# Fitting an antibody to a HicA toxin

How do you grip a protein surface where oily side chains lie among acids and bases? A binder has to cover the hydrophobic parts while giving nearby charges either a partner or access to water. That is the problem posed by this largely helical site on a bacterial HicA family toxin, from a type II toxin-antitoxin system.

Target sequence: MPPRLPRDISGEDFVRLLRPYGFRLVRQHGSHIRLTAVIDGVERHVTVPRHSGLRVGTLSSIVQQVAGYLGVERDALIDELIG

Starting antibody Fv: VH: QVQLVQSGAEVKKPGSSVKVSCKASGYTFSYAAVHWVRQAPGQGLEWIGYILALTGNTEYNQKFKDKATITADESTNTAYMELSSLRSEDTAVYYCARIKGDSGYWGQGTLVTVSS VL: DIQMTQSPSTLSASVGDRVTITCSASSSVNFLHWYQQKPGKAPKLLIYTVDKLQSGVPARFSGSGSGTEFTLTISSLQPDDFATYYCHQGDATPYTFGQGTKVEVK

Predicted starting complex, target first:
Amino acid sequence: MPPRLPRDISGEDFVRLLRPYGFRLVRQHGSHIRLTAVIDGVERHVTVPRHSGLRVGTLSSIVQQVAGYLGVERDALIDELIG
Amino acid sequence: QVQLVQSGAEVKKPGSSVKVSCKASGYTFSYAAVHWVRQAPGQGLEWIGYILALTGNTEYNQKFKDKATITADESTNTAYMELSSLRSEDTAVYYCARIKGDSGYWGQGTLVTVSS
Amino acid sequence: DIQMTQSPSTLSASVGDRVTITCSASSSVNFLHWYQQKPGKAPKLLIYTVDKLQSGVPARFSGSGSGTEFTLTISSLQPDDFATYYCHQGDATPYTFGQGTKVEVK
């Protein structure tokens, strides 16, 4: 059964979910939050829209990008992040 | 199906150290943070810290950063917590857990007793 | 640190009673969870993310609230429900628990 993405999670809430994976806020610029993590010695970035409920498509795209950095399947990461 | 099985109770003298293990099964160990929580006798729950084995990332409650060291071994699906310089106030039950959503699973707890 | 304060600390109740436990956070939280703990046992997750019922938990348990104020409700107390209950926030480190609410036989 595919995991369901939440429809009304804010960008700031999503940033909190990424914390165990090493992502930290390095910059907040207007409508966007930039997160950085060091994964396998390489600095990786992700940009998250700020202060609004993330659309499912936007959230899905960000999760896919993070999963790619971590070398894990997107659906497995969604299960772990959101349940 | 998800299980977290902890090592057995320990009785320790002040000044010594102890290492508690937490063996995980029924899920992809490396993808989920393992948290450690303590409960002193008759008291509530205190979060100690976590490790995500996938990245080695750890965070600690400031209260415990000089007391606890959390590690993981992906080859055995086991998380560890070492407590150093034990004192009588470190007497507690120590739990490992996955603390999120519908996956809130806890180990059975490990009683660490520190007495002279 | 986000402090979690439960009320009441102890509650005497009878089988069949509606039981309400409140949890107040010192700042706004979204990842608010409720645990049940019986003596000598690990905590058991009841409600996650404010109002979502954990699998295998009876429907008489429900959660509600938002922002800084949250409630666990047991609609009709059963003998198995005499226990200590904790709220827990997963929004910011250090993750913190309420001090607990003991529900005991009247």

HC and LC mark the binder's heavy and light chains, and numbering runs sequentially along each chain. Every step makes a substitution in the template, the best design so far. All structures, gains, losses and ties described here are computed estimates, not measurements.

## 1. LC F31M

LC F31, in CDR-L1, rests against target L17. My prediction is that F31M strengthens binding, and it joins the template.

The methionine lies against target R16 instead. Its flexible chain may follow the arginine's long carbon stem better than a rigid ring can.

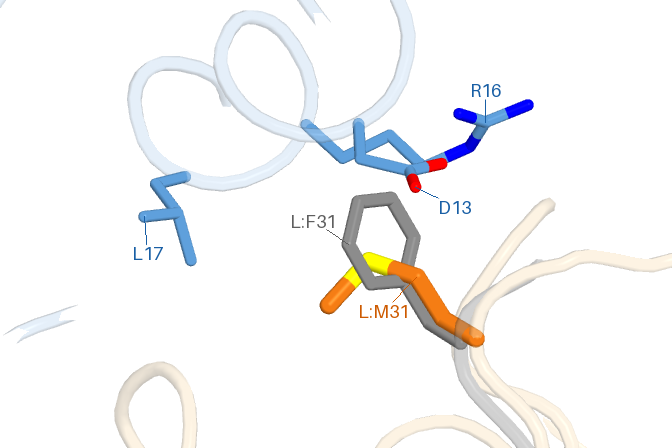
LC F31M near target D13, R16 and L17, with the old binder laid onto the new pose (old side chain gray, new orange, target blue). Only one of the repeated predictions is pictured each time, with dashes for its possible hydrogen bonds; only those that persist from model to model count as bonds in the text.

## 2. HC Y31F

HC Y31, in CDR-H1, makes a backbone hydrogen bond to target Y21 and contacts target V72, A76, L77 and E80. Put simply, the Y31F binder is predicted to stick about as tightly as before. The template keeps tyrosine.

Phenylalanine preserves all these contacts, suggesting that the hydroxyl adds little.

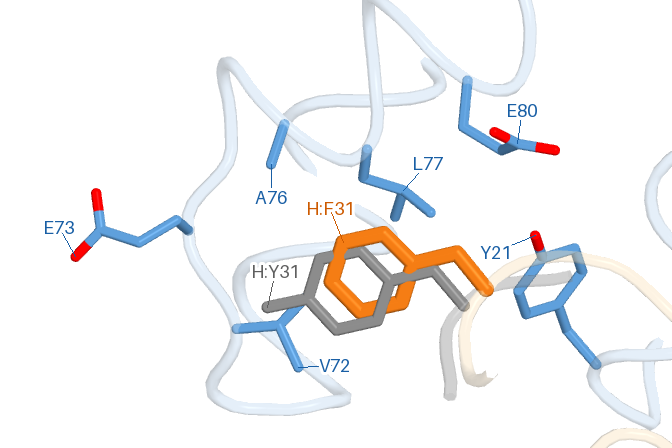
HC Y31F with target Y21, V72, E73, A76, L77 and E80.

## 3. LC Y95G

LC Y95, in CDR-L3, only grazes target R19. In the Y95G variant, modelled binding is weaker than in the template, so tyrosine stays.

Glycine makes no lasting target contact. HC E59 settles against target R19, but LC M31 loses target R16. The ring may support neighboring loops, or glycine may leave its own loop too flexible.

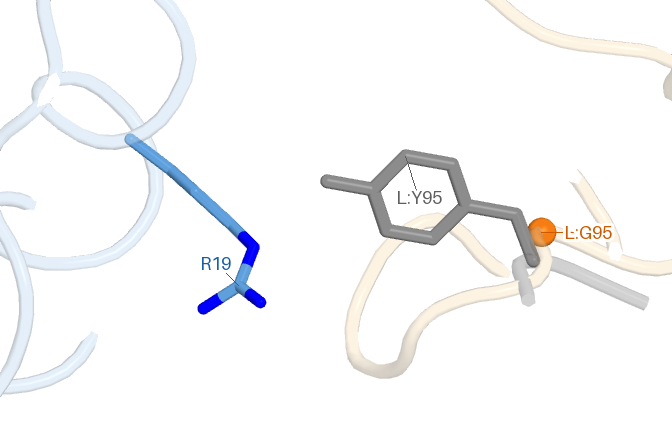
LC Y95G beside target R19.

## 4. HC Y31H

Next, histidine replaces HC Y31 against target V72, A76, L77 and E80. The prediction for Y31H is greatly weakened binding, and it is dropped.

The variant cannot be placed reliably, so its contacts are unknown. The more polar imidazole plausibly suits this mostly hydrophobic patch poorly.

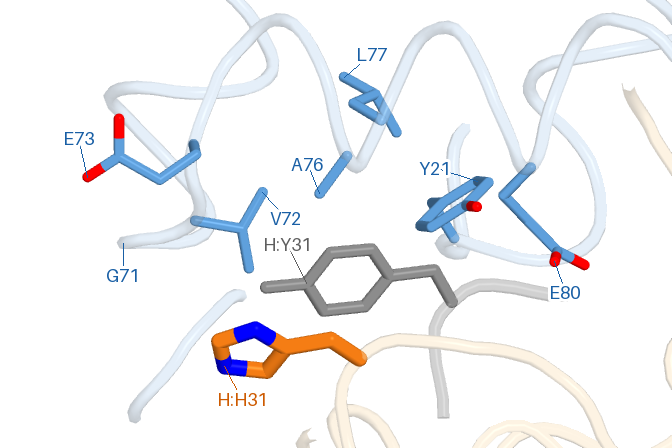
HC Y31H with target Y21, V72, A76, L77, E80 and neighbors.

## 5. HC D102I

HC D102, in CDR-H3, brushes target P3 and R4. I expect D102I to leave binding about unchanged, and the template stands.

Isoleucine just reaches target I82. LC M31 gains contact with target D13, while HC K100 loses a hydrogen bond to the backbone of target E80. These shifts may cancel, or the position may be too peripheral to matter.

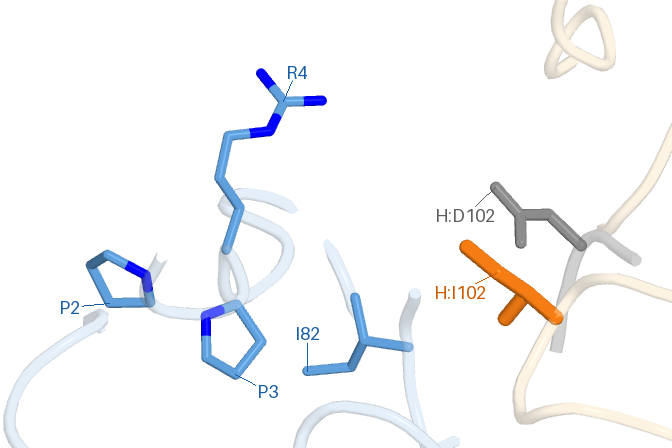
HC D102I with target P2, P3, R4 and I82.

## 6. LC G90Y

LC G90, in CDR-L3, makes only glancing contact with target R16. In short, G90Y is predicted to make the binder stick more tightly, and it is carried forward.

Tyrosine lightly touches target R16, L17 and P20. Elsewhere, HC K100 gains contact with target L81, and LC M31 with target D13 and L17. The benefit may be indirect, with the ring filling space and steadying nearby loops.

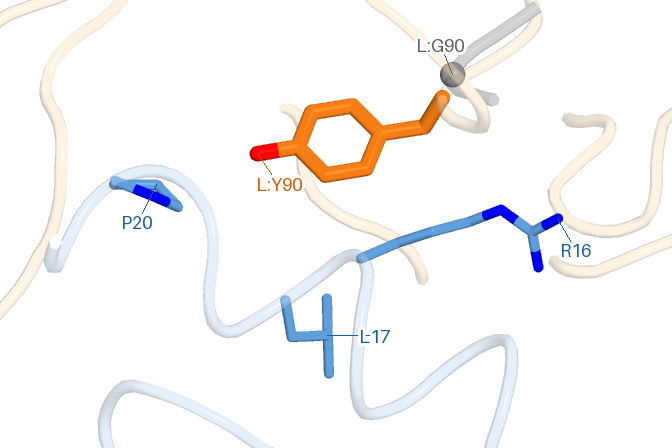
LC G90Y with target R16, L17 and P20.

## 7. LC D91N

Next door, LC D91 lies against target R16, holding it with a salt bridge and a backbone hydrogen bond. In the D91N variant, computed binding is far weaker, so aspartate remains.

Asparagine still touches that arginine but loses both bonds, and LC M31 slips off target L17. Since the side chains are similar in size, the missing charge is the likely cause.

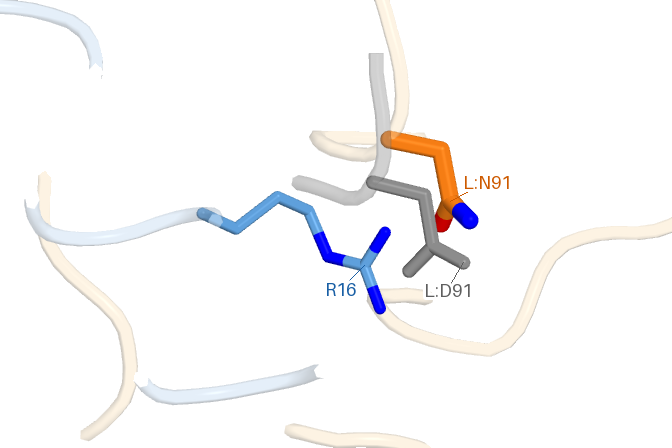
LC D91N beside target R16.

## 8. HC E59R

HC E59, in CDR-H2, forms salt bridges with target R19 and R24. For E59R, the call is a large drop in predicted binding. Glutamate stays.

No trustworthy arrangement of the complex emerges. Reversing the charge probably turns attraction to those arginines into repulsion.

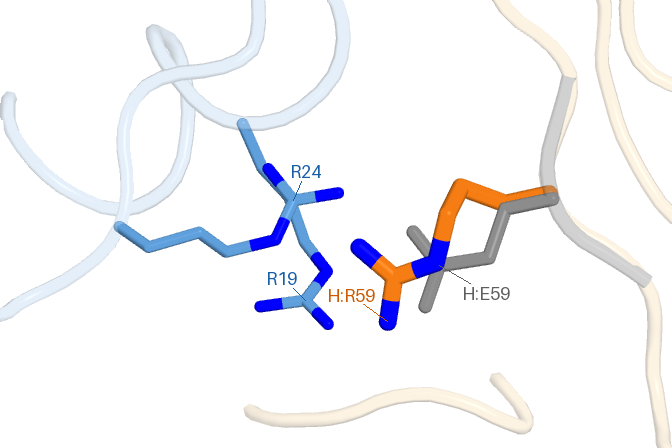
HC E59R laid onto the earlier design's pose, with target R19 and R24.

## 9. HC T55L

HC T55, also in CDR-H2, skims target P20 and L70. My prediction is that T55L strengthens binding, and leucine enters the template.

It nestles against target Y21 and L70. The longer, nonpolar side chain seems to cover hydrophobic surface that threonine hardly reaches.

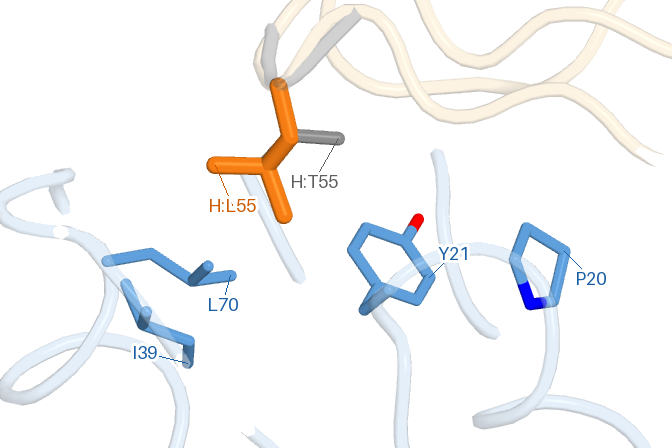
HC T55L with target P20, Y21, I39 and L70.

## 10. HC Y31V

In this template, HC Y31 touches target V72, A76 and E80 and retains its backbone hydrogen bond to target Y21. Simply put, the Y31V binder is expected to hold on about as well as before. It is not adopted.

Valine keeps the hydrogen bond and the V72 contact. HC T28 takes over target A76, contacts around target E80 reshuffle, and HC K100 loses target L81. A smaller hydrophobic residue apparently suffices when its neighbors can adjust.

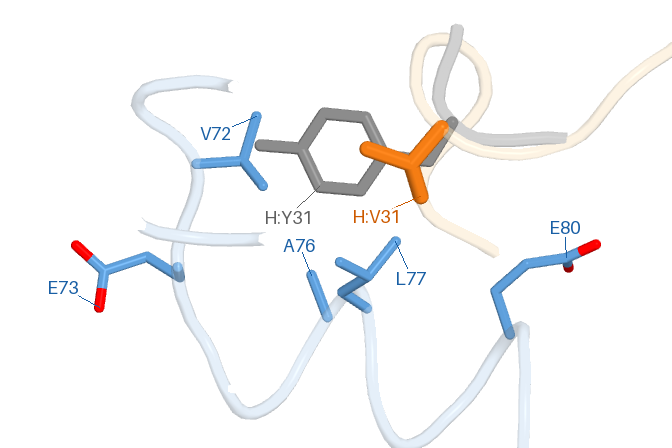
HC Y31V with target V72, E73, A76, L77 and E80.

## 11. HC A32G

HC A32, in CDR-H1, has faint contact with target Y21 and E80. In the A32G variant, modelled binding is about as strong as in the template, which keeps alanine.

Glycine only grazes target E80, which gains HC K100 as a partner but loses HC Y27 and T28. The salt bridge from LC K52 to target D8 also disappears. Despite these shifts, the methyl group appears dispensable.

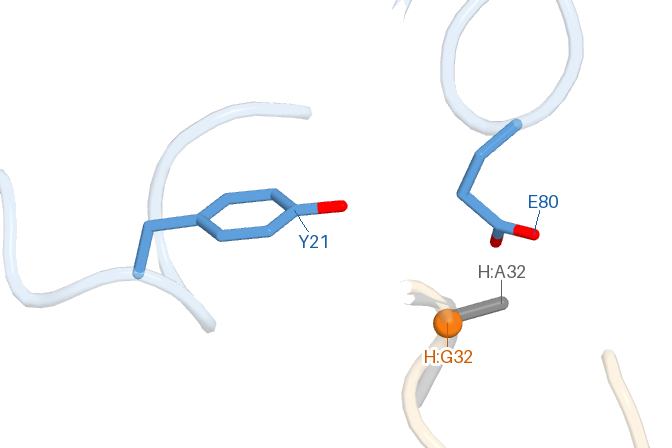
HC A32G with target Y21 and E80.

## 12. LC T49V

LC T49, in CDR-L2, sits just within reach of target D13. The computed verdict on T49V is weaker binding, so threonine stays.

Valine's contact is equally faint. Target E80 gains contact with HC A32 and a salt bridge to HC K100, but loses HC Y27 and T28. A hydroxyl may be preferable beside an acid, though the contacts give no clear explanation.

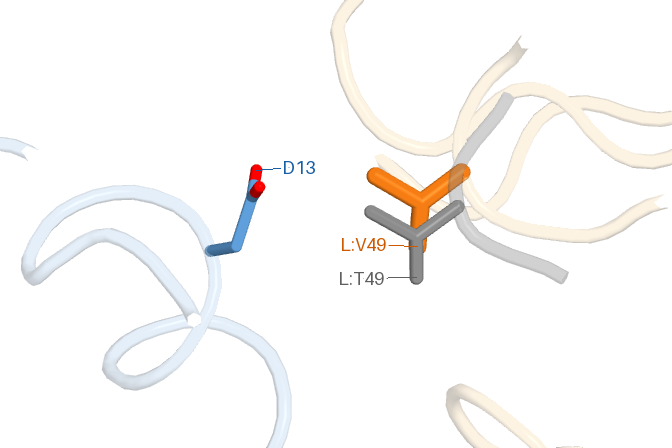
LC T49V beside target D13.

## 13. HC L52V

HC L52, in CDR-H2, presses against target P20 and Y21. I expect L52V to weaken binding greatly, and it is set aside.

Valine touches the same residues, but HC Y27 and T28 lose target E80, and HC K100 shifts from target L17 toward D79 and E80. Branching closer to the backbone may change how the heavy chain sits.

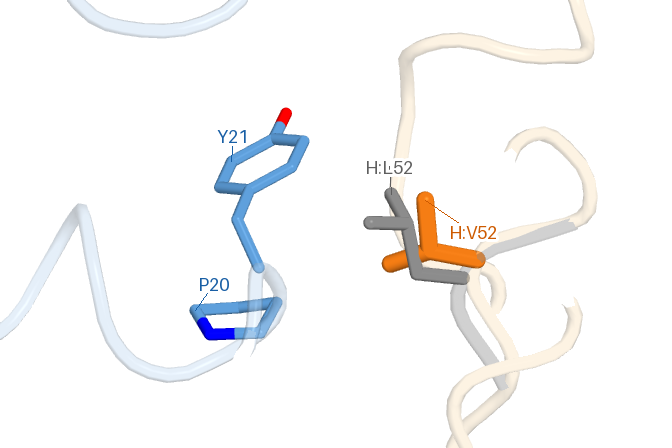
HC L52V with target P20 and Y21.

## 14. HC K100D

HC K100, in CDR-H3, lies along target L17 and L81. In plain terms, K100D is predicted to make the binder stick far less tightly. Lysine is retained.

The variant's placement is too uncertain to read contacts from. Aspartate lacks lysine's long carbon stem and may also be repelled by nearby target E80.

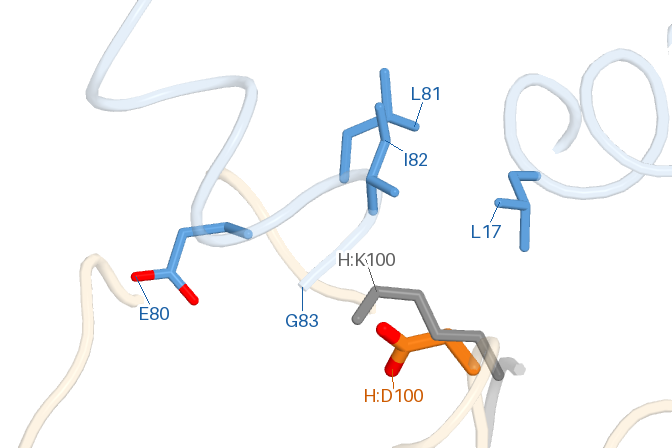
HC K100D laid onto the earlier design's pose, with target L17, E80, L81, I82 and G83.

## 15. HC L52I

Isoleucine now replaces HC L52 against target P20 and Y21. In the L52I variant, predicted binding is far weaker than in the template, so leucine stays.

The same contacts persist and do not explain the drop. Isoleucine matches leucine in size but branches at the beta carbon, as valine does, which points to shape as the cause.

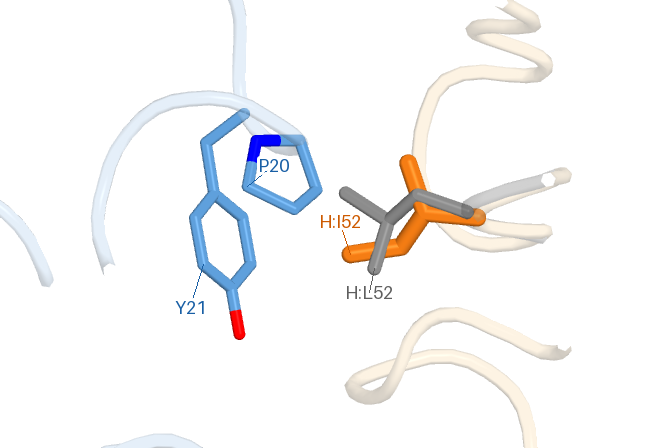
HC L52I with target P20 and Y21.

## What this target wants

The best design combines LC F31M, LC G90Y and HC T55L. It is predicted to bind far better than the starting antibody, with a confidently modelled interface.

Final sequence: VH: QVQLVQSGAEVKKPGSSVKVSCKASGYTFSYAAVHWVRQAPGQGLEWIGYILALLGNTEYNQKFKDKATITADESTNTAYMELSSLRSEDTAVYYCARIKGDSGYWGQGTLVTVSS VL: DIQMTQSPSTLSASVGDRVTITCSASSSVNMLHWYQQKPGKAPKLLIYTVDKLQSGVPARFSGSGSGTEFTLTISSLQPDDFATYYCHQYDATPYTFGQGTKVEVK

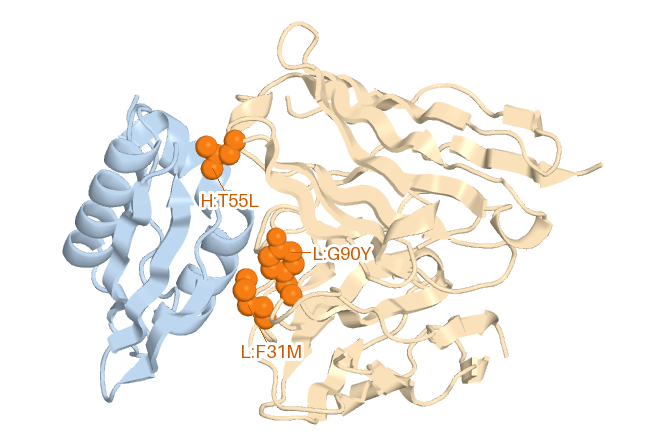
The final complex, with the target pale blue, the binder pale orange and side chains that differ from the start as orange spheres.

The predictions favor hydrophobic cover over target P20, Y21, L70 and V72, supplied by HC Y50, L52, L54 and L55. HC 52 prefers leucine specifically, whereas HC 31 accepts tyrosine, phenylalanine or valine. Near target R16 and L17, methionine is favored at LC 31 and tyrosine at LC 90, while HC K100 lends its long side chain to target L17 and L81.

They also favor matched charges: LC D91 for target R16, and HC E59 for target R19 and R24. HC R98 pairs with target E80, although it, like HC Y50 and L54, is never varied.

The predictions argue against neutralizing LC D91, reversing the charge at HC 59 or 100, and placing histidine at HC 31 or a beta-branched residue at HC 52. They also favor keeping LC Y95 and T49, however lightly these touch the target.